The target is a thioesterase domain-containing protein from Pseudomonadota.

Target sequence: MAKTSVVVRTQWLARKRAKRADVSGMPAPAALPRHELKQRSGLDLLREVVTGTLPAGPMNNTLDFFLAEIEPGRAVYEGNPRAEFFNLIGSVHGGWSAAILDSCVASAIHSVLPVGKGYTTVELKVNFVRAVTAECGPLRAEGKVINIGGRIGTAEGRLTDSAGRLYAHATTTCLFFDMSERKRDRG

Starting minibinder sequence: MNHAFVKTEEEREAVRRAVRAELQRLKDAGVEDDDLILVEIELNGERDVFRGTMTLREAKERFEVEL

Modelled complex:
């Protein structure tokens, strides 16, 4: 008598990892005060974020991605797609991909700025190539400087998985300003 | 475990065994206790009598499964 029929389907949605902010000894996410920003080159500042000497930005913690690698003109963020980032139809919201790409391209540019130089993003373009799902595994966003001029920098970024599959890519334009001569009251 | 969609002991045991098999497959594929999973159950031809997101650990507790 086989009257009972059961079908169970399961799907691995996401690796649940401790966020970087939850690791013992890491500072709480925070925006840095202006004097801390003015005292460091972009590279020195970003290296201190990688090691946990300085806090990561609060949005990075909220969206569960972090700066993993930094060198002059190159930045890599690692993010873990999570079901909490789904849109209504069950894929990771494009805004998550845009945020991690914005971070890597901006950090790539920031890494080549000298002490006392700030930047602001004036353009970010993202092309979405492949849907991000919980089954992707960890994703890496790699930003690389294209060009650094006196007042403007440009960079490009790529969002990939461990197999090298491309999920999205971006370009950015940032404007530079001198922090010693300008109060940044808008930002 | 409260299975409101289950009406007999036969159904309860059949669901438990089928869930166990699926959770074992996930564990063998490298899913860890704190990873998030989706569980969907069809019983006697009725789809989605259960649909829920939980950790693998929570699924084992909810469906009374040991792996």
């Amino acid at each position: 008598m086989a009257k009972t029929s059961v079908v169970v389907r399961t799907q691995w949605l996401a690796r649940k990892r401790a966020k970087r902010a939850d690791v013992s000894g890491m500072p709480a996410p925070a925006a840095l005060p202006r004097h801390e920003l003015k005292q460091r080159s972009g590279l020195d500042l970003l290296r201190e974020v990688v090691t946990g000497t300085l806090p990561a930005g609060p949005m990075n913690n909220t969206l569960d991605f972090f700066l993993a690698e930094i060198e002059p003109g190159r930045a890599v963020y690692e993010g873990n797609p999570r079901a909490e980032f789904f849109n209504l139809i069950g894929s990771v919201h494009g805004g998550w991909s845009a945020a991690i790409l914005d971070s890597c391209v901006a950090s790539a540019i920031h890494s080549v700025l000298p002490v006392g130089k700030g930047y602001t993003t004036v353009e970010l373009k993202v092309n979405f190539v492949r849907a991000v799902t919980a089954e992707c595994g960890p994703l890496r966003a790699e930003g690389k400087v294209i060009n650094i001029g006196g007042r403007i920098g440009t960079a490009e970024g790529r969002l990939t998985d461990s197999a090298g599959r491309l999920y999205a890519h971006a370009t950015t334009t940032c404007l530079f300003f001198d922090m010693s001569e300008r109060k940044r009251d808008r930002g | 475990m409260n299975h409101a969609f289950v009406k007999t002991e036969e159904e309860r045991e059949a669901v438990r065994r089928a869930v166990r098999a699926e959770l074992q497959r996930l564990k063998d594929a490298g899913v860890e206790d704190d990873d998030l999973i989706l569980v969907e159950i069809e019983l006697n031809g009725e789809r989605d009598v259960f649909r829920g997101t939980m950790t693998l650990r929570e699924a084992k507790e909810r469906f009374e499964v040991e792996l």

All structures and binding outcomes here come from computation, and none has been measured.

## Step 1: V31A/L36F

Q: Binder loop residue V31 packs on target W12, while L36, in strand 1, makes backbone hydrogen bonds with target L13 and A14. How does V31A/L36F fare?

A: It is predicted to bind worse than the starting design, which remains the running best. No reliable pose emerges, so neither mutation can be singled out.

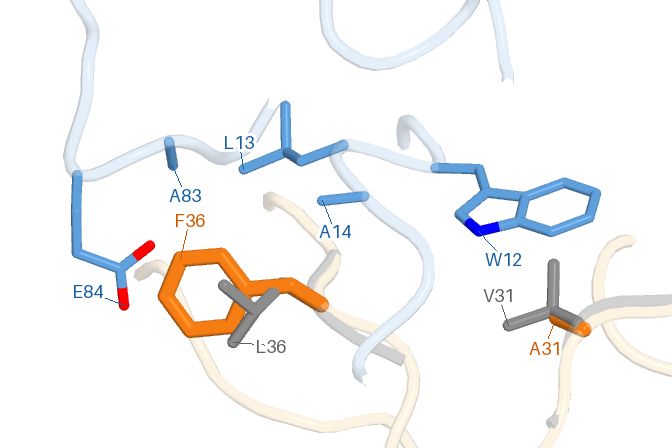
V31A/L36F overlaid on the earlier pose near target W12, L13 and A14, with old side chains gray, new ones orange and target residues blue. Here and below, any dashes link polar atoms that lie close in one sampled model; some don't hold up in repeat predictions, and the text doesn't count them.

## Step 2: L36F

Q: What about L36F alone, at the binder position that pairs with target L13 and A14?

A: It scores below the running best. F36 keeps the backbone bonds and adds packing on target A14 and A83, so the contacts do not explain the drop.

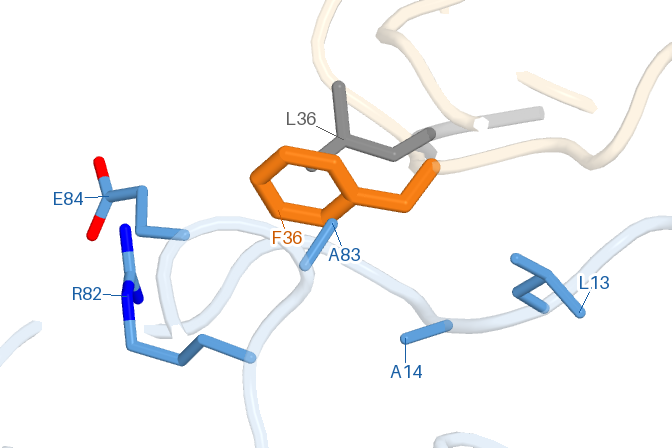
L36F beside target L13, A14 and A83.

## Step 3: V49M

Q: Binder V49, in strand 2, has no stable target contact. What does V49M do?

A: Predicted affinity is lower. M49 only grazes target R47 and E71, so the longer, flexible side chain may gain too little burial to pay for itself.

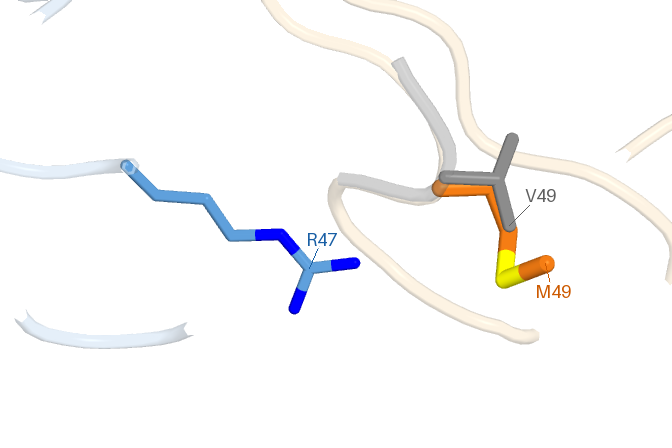
V49M near target R47, with the old binder overlaid on the new pose.

## Step 4: A18K/V31L

Q: Binder A18, in helix 1, rests on target V6 and V8, and V31 on target W12. How does A18K/V31L compare?

A: It ranks lower. Both new residues keep those partners, but binder D35 loses its hydrogen bond to target W12. A charge beside valines or a disturbed loop could be responsible.

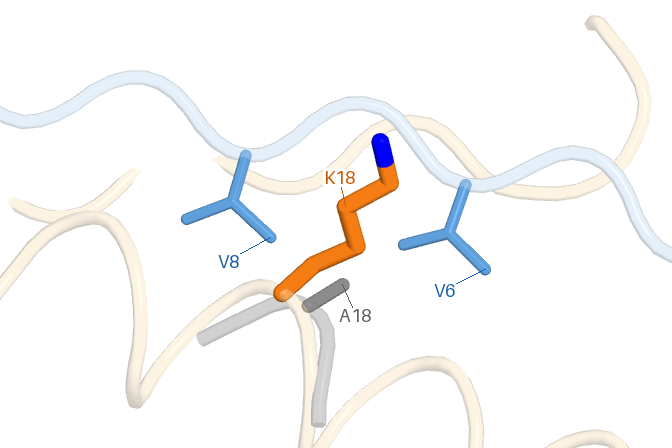
A18K against target V6 and V8.

## Step 5: A29F

Q: Binder A29, in helix 1, just brushes target W12. What follows from A29F?

A: It ranks about level and is not kept. F29 packs on target W12, R140, D161 and S162, and its backbone hydrogen-bonds to R140. This largely polar patch may offer a ring little reward.

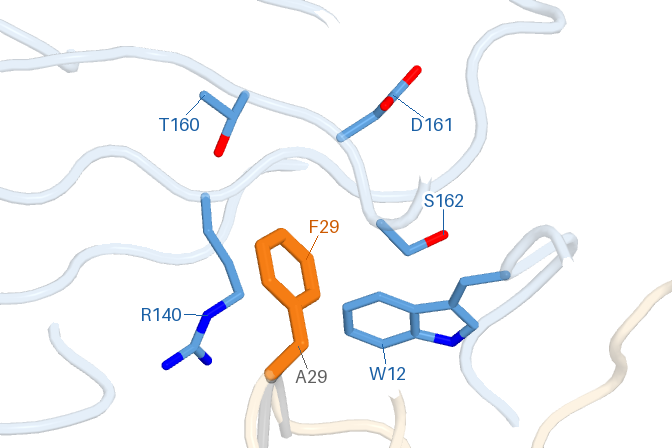
A29F among target W12, R140, D161 and S162, with the old binder overlaid on the new pose.

## Step 6: D35F/I41V

Q: Binder loop residue D35 hydrogen-bonds to target W12 and the K16 backbone and forms a salt bridge with R15. Binder I41, in strand 1, lightly touches target V6, V7 and V8. How does D35F/I41V do?

A: It is predicted to bind far worse, with no dependable pose. Phenylalanine cannot make aspartate's polar bonds, a plausible cause, though this pair alone cannot establish it.

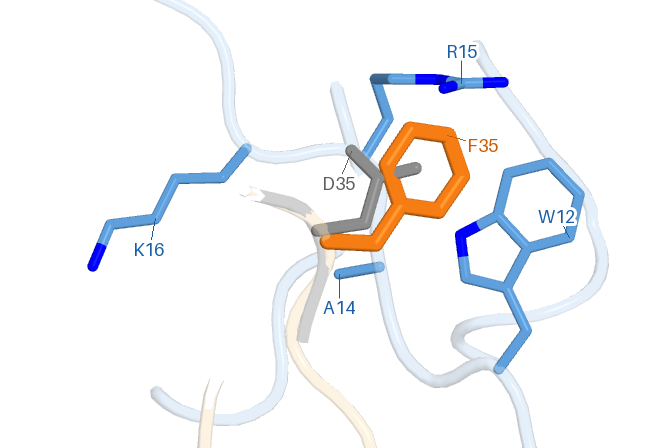
D35F overlaid on the earlier pose near target W12, R15 and K16.

## Step 7: L26Q

Q: Binder L26, in helix 1, packs on target T10. What does L26Q change?

A: Predicted affinity is about the same, and L26 stays. Q26 hydrogen-bonds to the side chain and backbone of target T10, while binder R25 loses a bond to that threonine, suggesting an even trade.

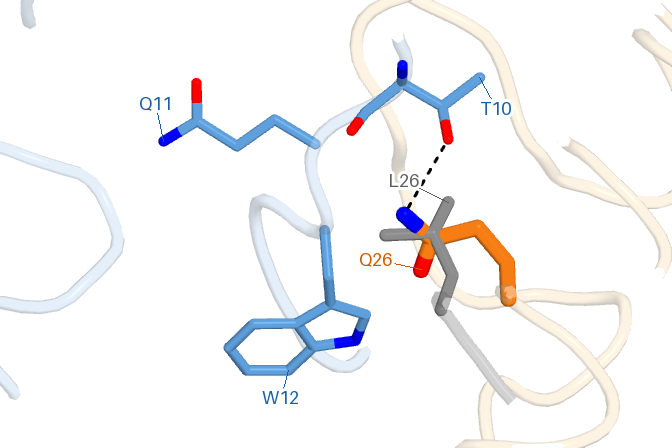
L26Q beside target T10, Q11 and W12.

## Step 8: L43G

Q: Binder L43, in strand 1, skims target T4, S5 and V6. How does L43G fare?

A: It underperforms in silico. G43 grazes only target S5, and binder A18 loses its packing on target V6. Glycine probably loosens the strand and removes nonpolar cover.

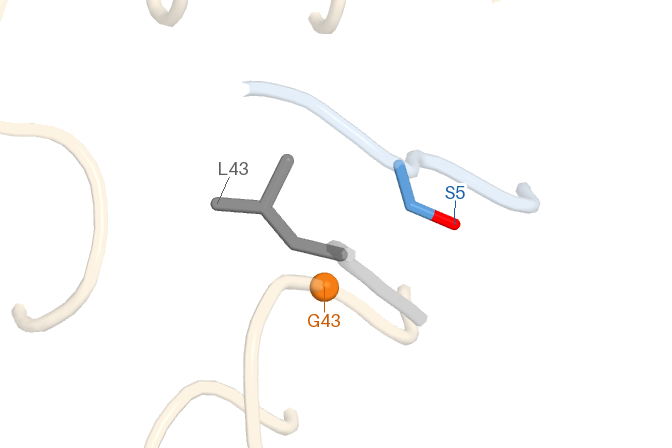
L43G near target S5, with the old binder overlaid on the new pose.

## Step 9: I41V

Q: Binder I41 lies lightly against target V6, V7 and V8. What does I41V do alone?

A: It scores level with the running best and is not adopted. V41 packs on target V8 and retains the branched shape that suits strands. This points to D35F as the likely source of the loss in step 6.

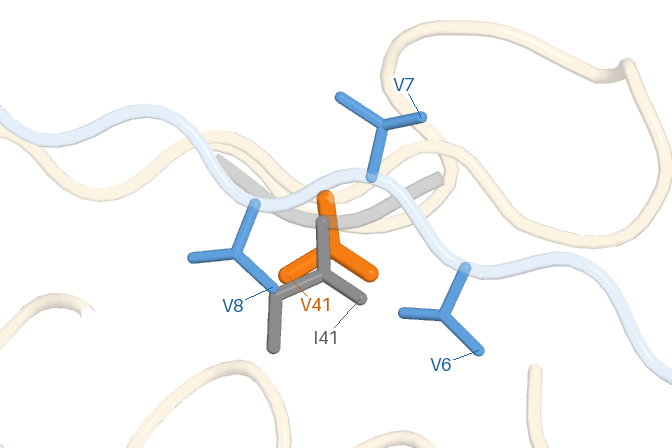
I41V beside target V6, V7 and V8.

## Step 10: L43R

Q: How does L43R compare, replacing the binder leucine that skims target T4, S5 and V6?

A: It ranks lower. R43 hardly reaches target T4 and S5, and binder A18 again loses target V6. A charged side chain seems a poor cover for that valine.

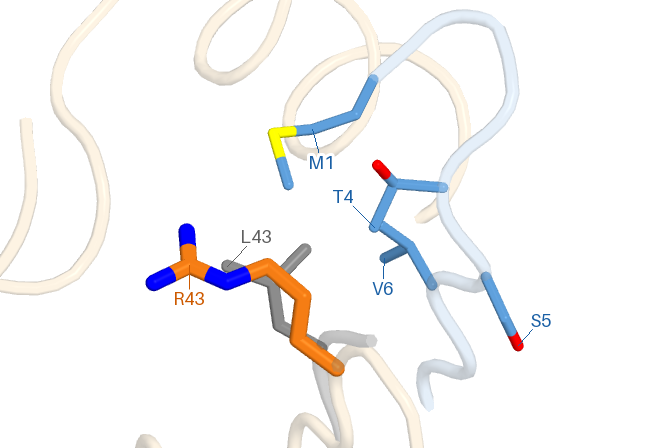
L43R near target T4, S5 and V6, with the old binder overlaid on the new pose.

## Step 11: L43I

Q: And L43I, at the same binder position facing target T4, S5 and V6?

A: Predicted binding is essentially unchanged, so leucine stays. I43 brushes target S5 and V6, as might be expected from a side chain of similar size and hydrophobicity.

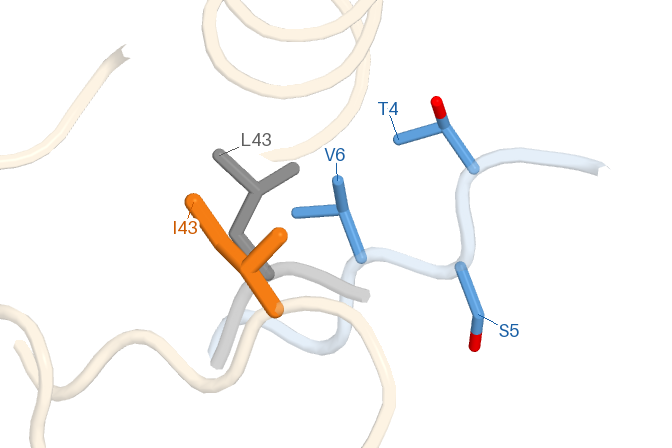
L43I near target T4, S5 and V6.

## Step 12: E22L/N44L

Q: Binder E22, in helix 1, packs on target V8 and T10 and hydrogen-bonds to T10. Binder loop residue N44 bonds to the target S5 backbone through both backbone and side chain. What does E22L/N44L do?

A: It scores far below the running best and yields no trustworthy pose. Leucine side chains cannot hydrogen-bond, so either mutation, or both, may remove an anchor.

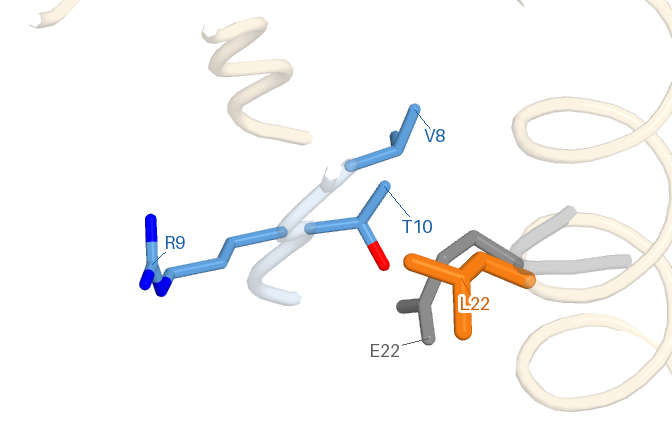
E22L overlaid on the earlier pose near target V8, R9 and T10.

## Step 13: A18W/E32W

Q: Binder A18 sits on target V6 and V8, and loop residue E32 packs on target R15 and forms a salt bridge with it. How does A18W/E32W fare?

A: Predicted affinity is lower. Both tryptophans pack on the same partners, but the salt bridge is gone. That loss or the added bulk could be responsible.

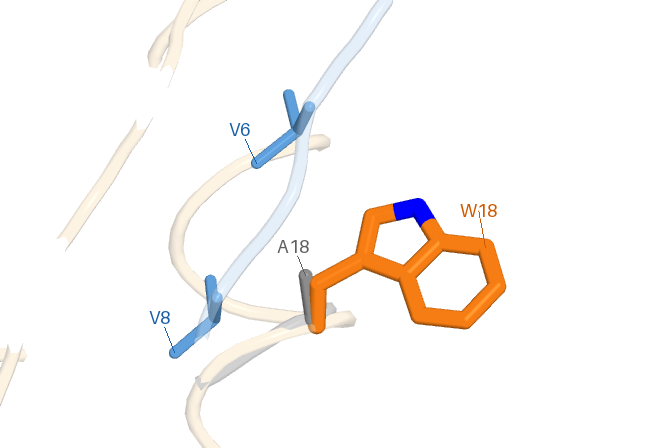
A18W against target V6 and V8, with the old binder overlaid on the new pose.

## Step 14: V49M/F50Y

Q: Neither V49 nor F50, in binder strand 2, touches the target consistently. What comes of V49M/F50Y?

A: It outperforms the starting design in silico and becomes the running best. M49 packs on target P72, while Y50 packs on target E69 and E71 and hydrogen-bonds to E69. The backbones of binder A4 and F5 also bond to target E71. Since V49M alone ranked lower, the tyrosine hydroxyl probably matters, although the mutations may cooperate.

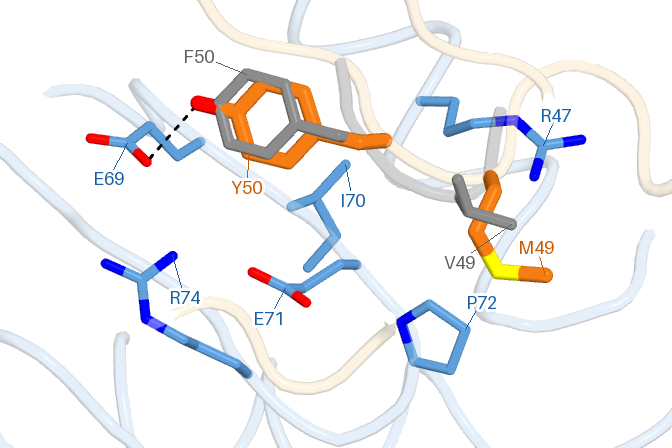
V49M/F50Y near target E69, E71 and P72, with the old binder overlaid on the new pose.

## Step 15: L43F

Q: With V49M/F50Y in place, binder L43 still only skims target T4, S5 and V6. How does L43F do?

A: It is predicted to bind better and is carried forward. F43 packs on target T4 and V6. A large nonpolar ring apparently fills space that leucine and isoleucine barely reach and that glycine and arginine serve poorly.

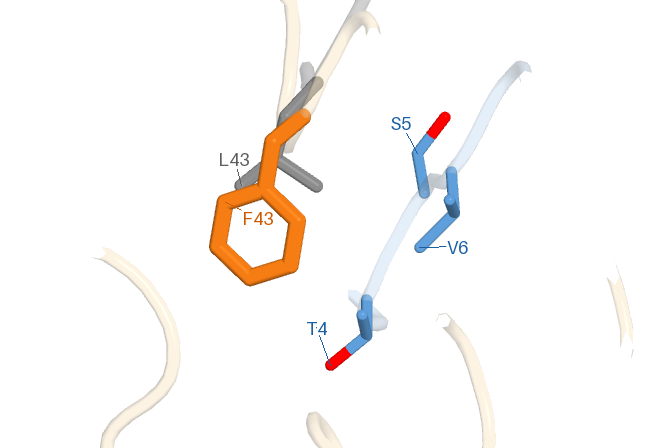
L43F against target T4, S5 and V6.

## Step 16: E22Q/V39G

Q: Binder E22 packs on target V8 and T10 and hydrogen-bonds to T10's side chain and backbone. Binder V39, in strand 1, grazes target V8, R9 and T10. What about E22Q/V39G?

A: It ranks far lower, without a credible pose. Glutamine may bond less well to T10, or glycine may destabilize the pairing strand; the effects cannot be separated.

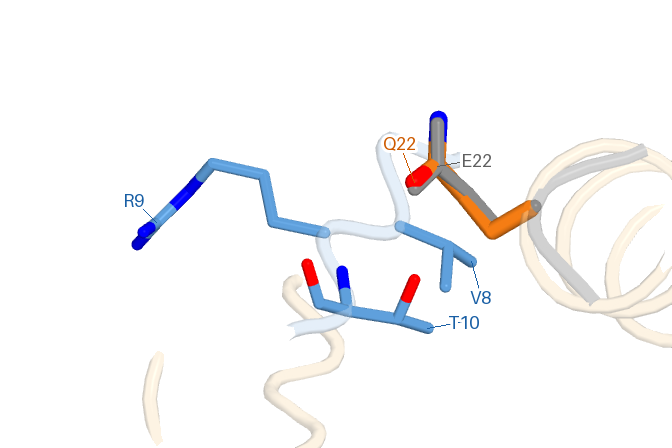
E22Q overlaid on the earlier pose near target V8, R9 and T10.

## Step 17: V31A

Q: Binder V31 packs on target W12. What does V31A do alone?

A: It scores below the running best. A31 still touches the tryptophan, but a lone methyl group presumably buries less of its ring.

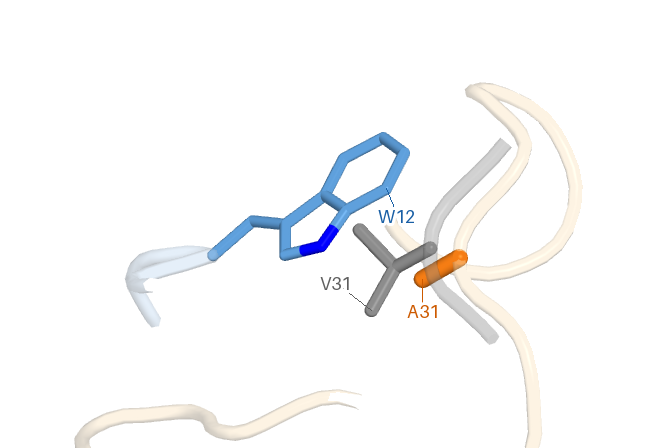
V31A beside target W12.

## Step 18: E32P

Q: Binder loop residue E32 forms a salt bridge with target R15. How does E32P fare?

A: Predicted affinity is higher, and the mutation is kept. P32 gives up the salt bridge and packs on target W12. Binder D35 gains a salt bridge with target K16, and binder L36 shifts a backbone bond from target A14 to R15. Proline may stiffen the loop in a favorable shape.

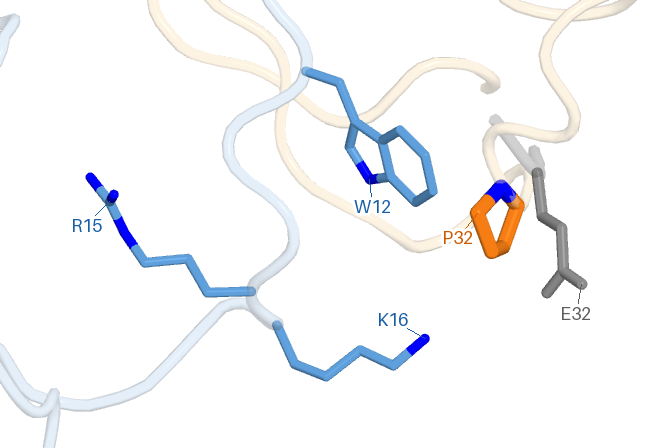
E32P near target W12, R15 and K16.

## What the predictions favor

The best design overall carries E32P/L43F/V49M/F50Y and ranks far above the start, with a confidently predicted interface.

Final sequence: MNHAFVKTEEEREAVRRAVRAELQRLKDAGVPDDDLILVEIEFNGERDMYRGTMTLREAKERFEVEL

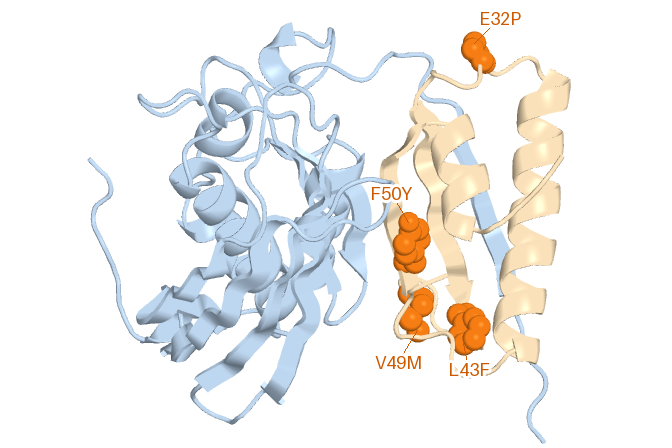
The final complex, with the target pale blue, the binder pale orange and side chains that differ from the start as orange spheres.

The predictions favor a binder strand that pairs with the target's N-terminal segment, through backbone bonds from binder positions 36, 38, 40, 42 and 44. Nonpolar side chains cover target V6 and V8: binder V15, A18, V19, I41 and an aromatic ring at 43. Target W12 favors valine at binder 31 and proline at 32.

The favored polar partners are binder E22 and R25 for target T10, D35 for target W12 and K16, and Y50, introduced alongside M49, for target E69.

The models disfavor glycine or arginine at binder 43, alanine at 31, phenylalanine at 36 and V49M alone. Replacing A18, E22 or D35 also looks risky, although each was changed only alongside another mutation. Extra contacts alone do not ensure higher predicted affinity.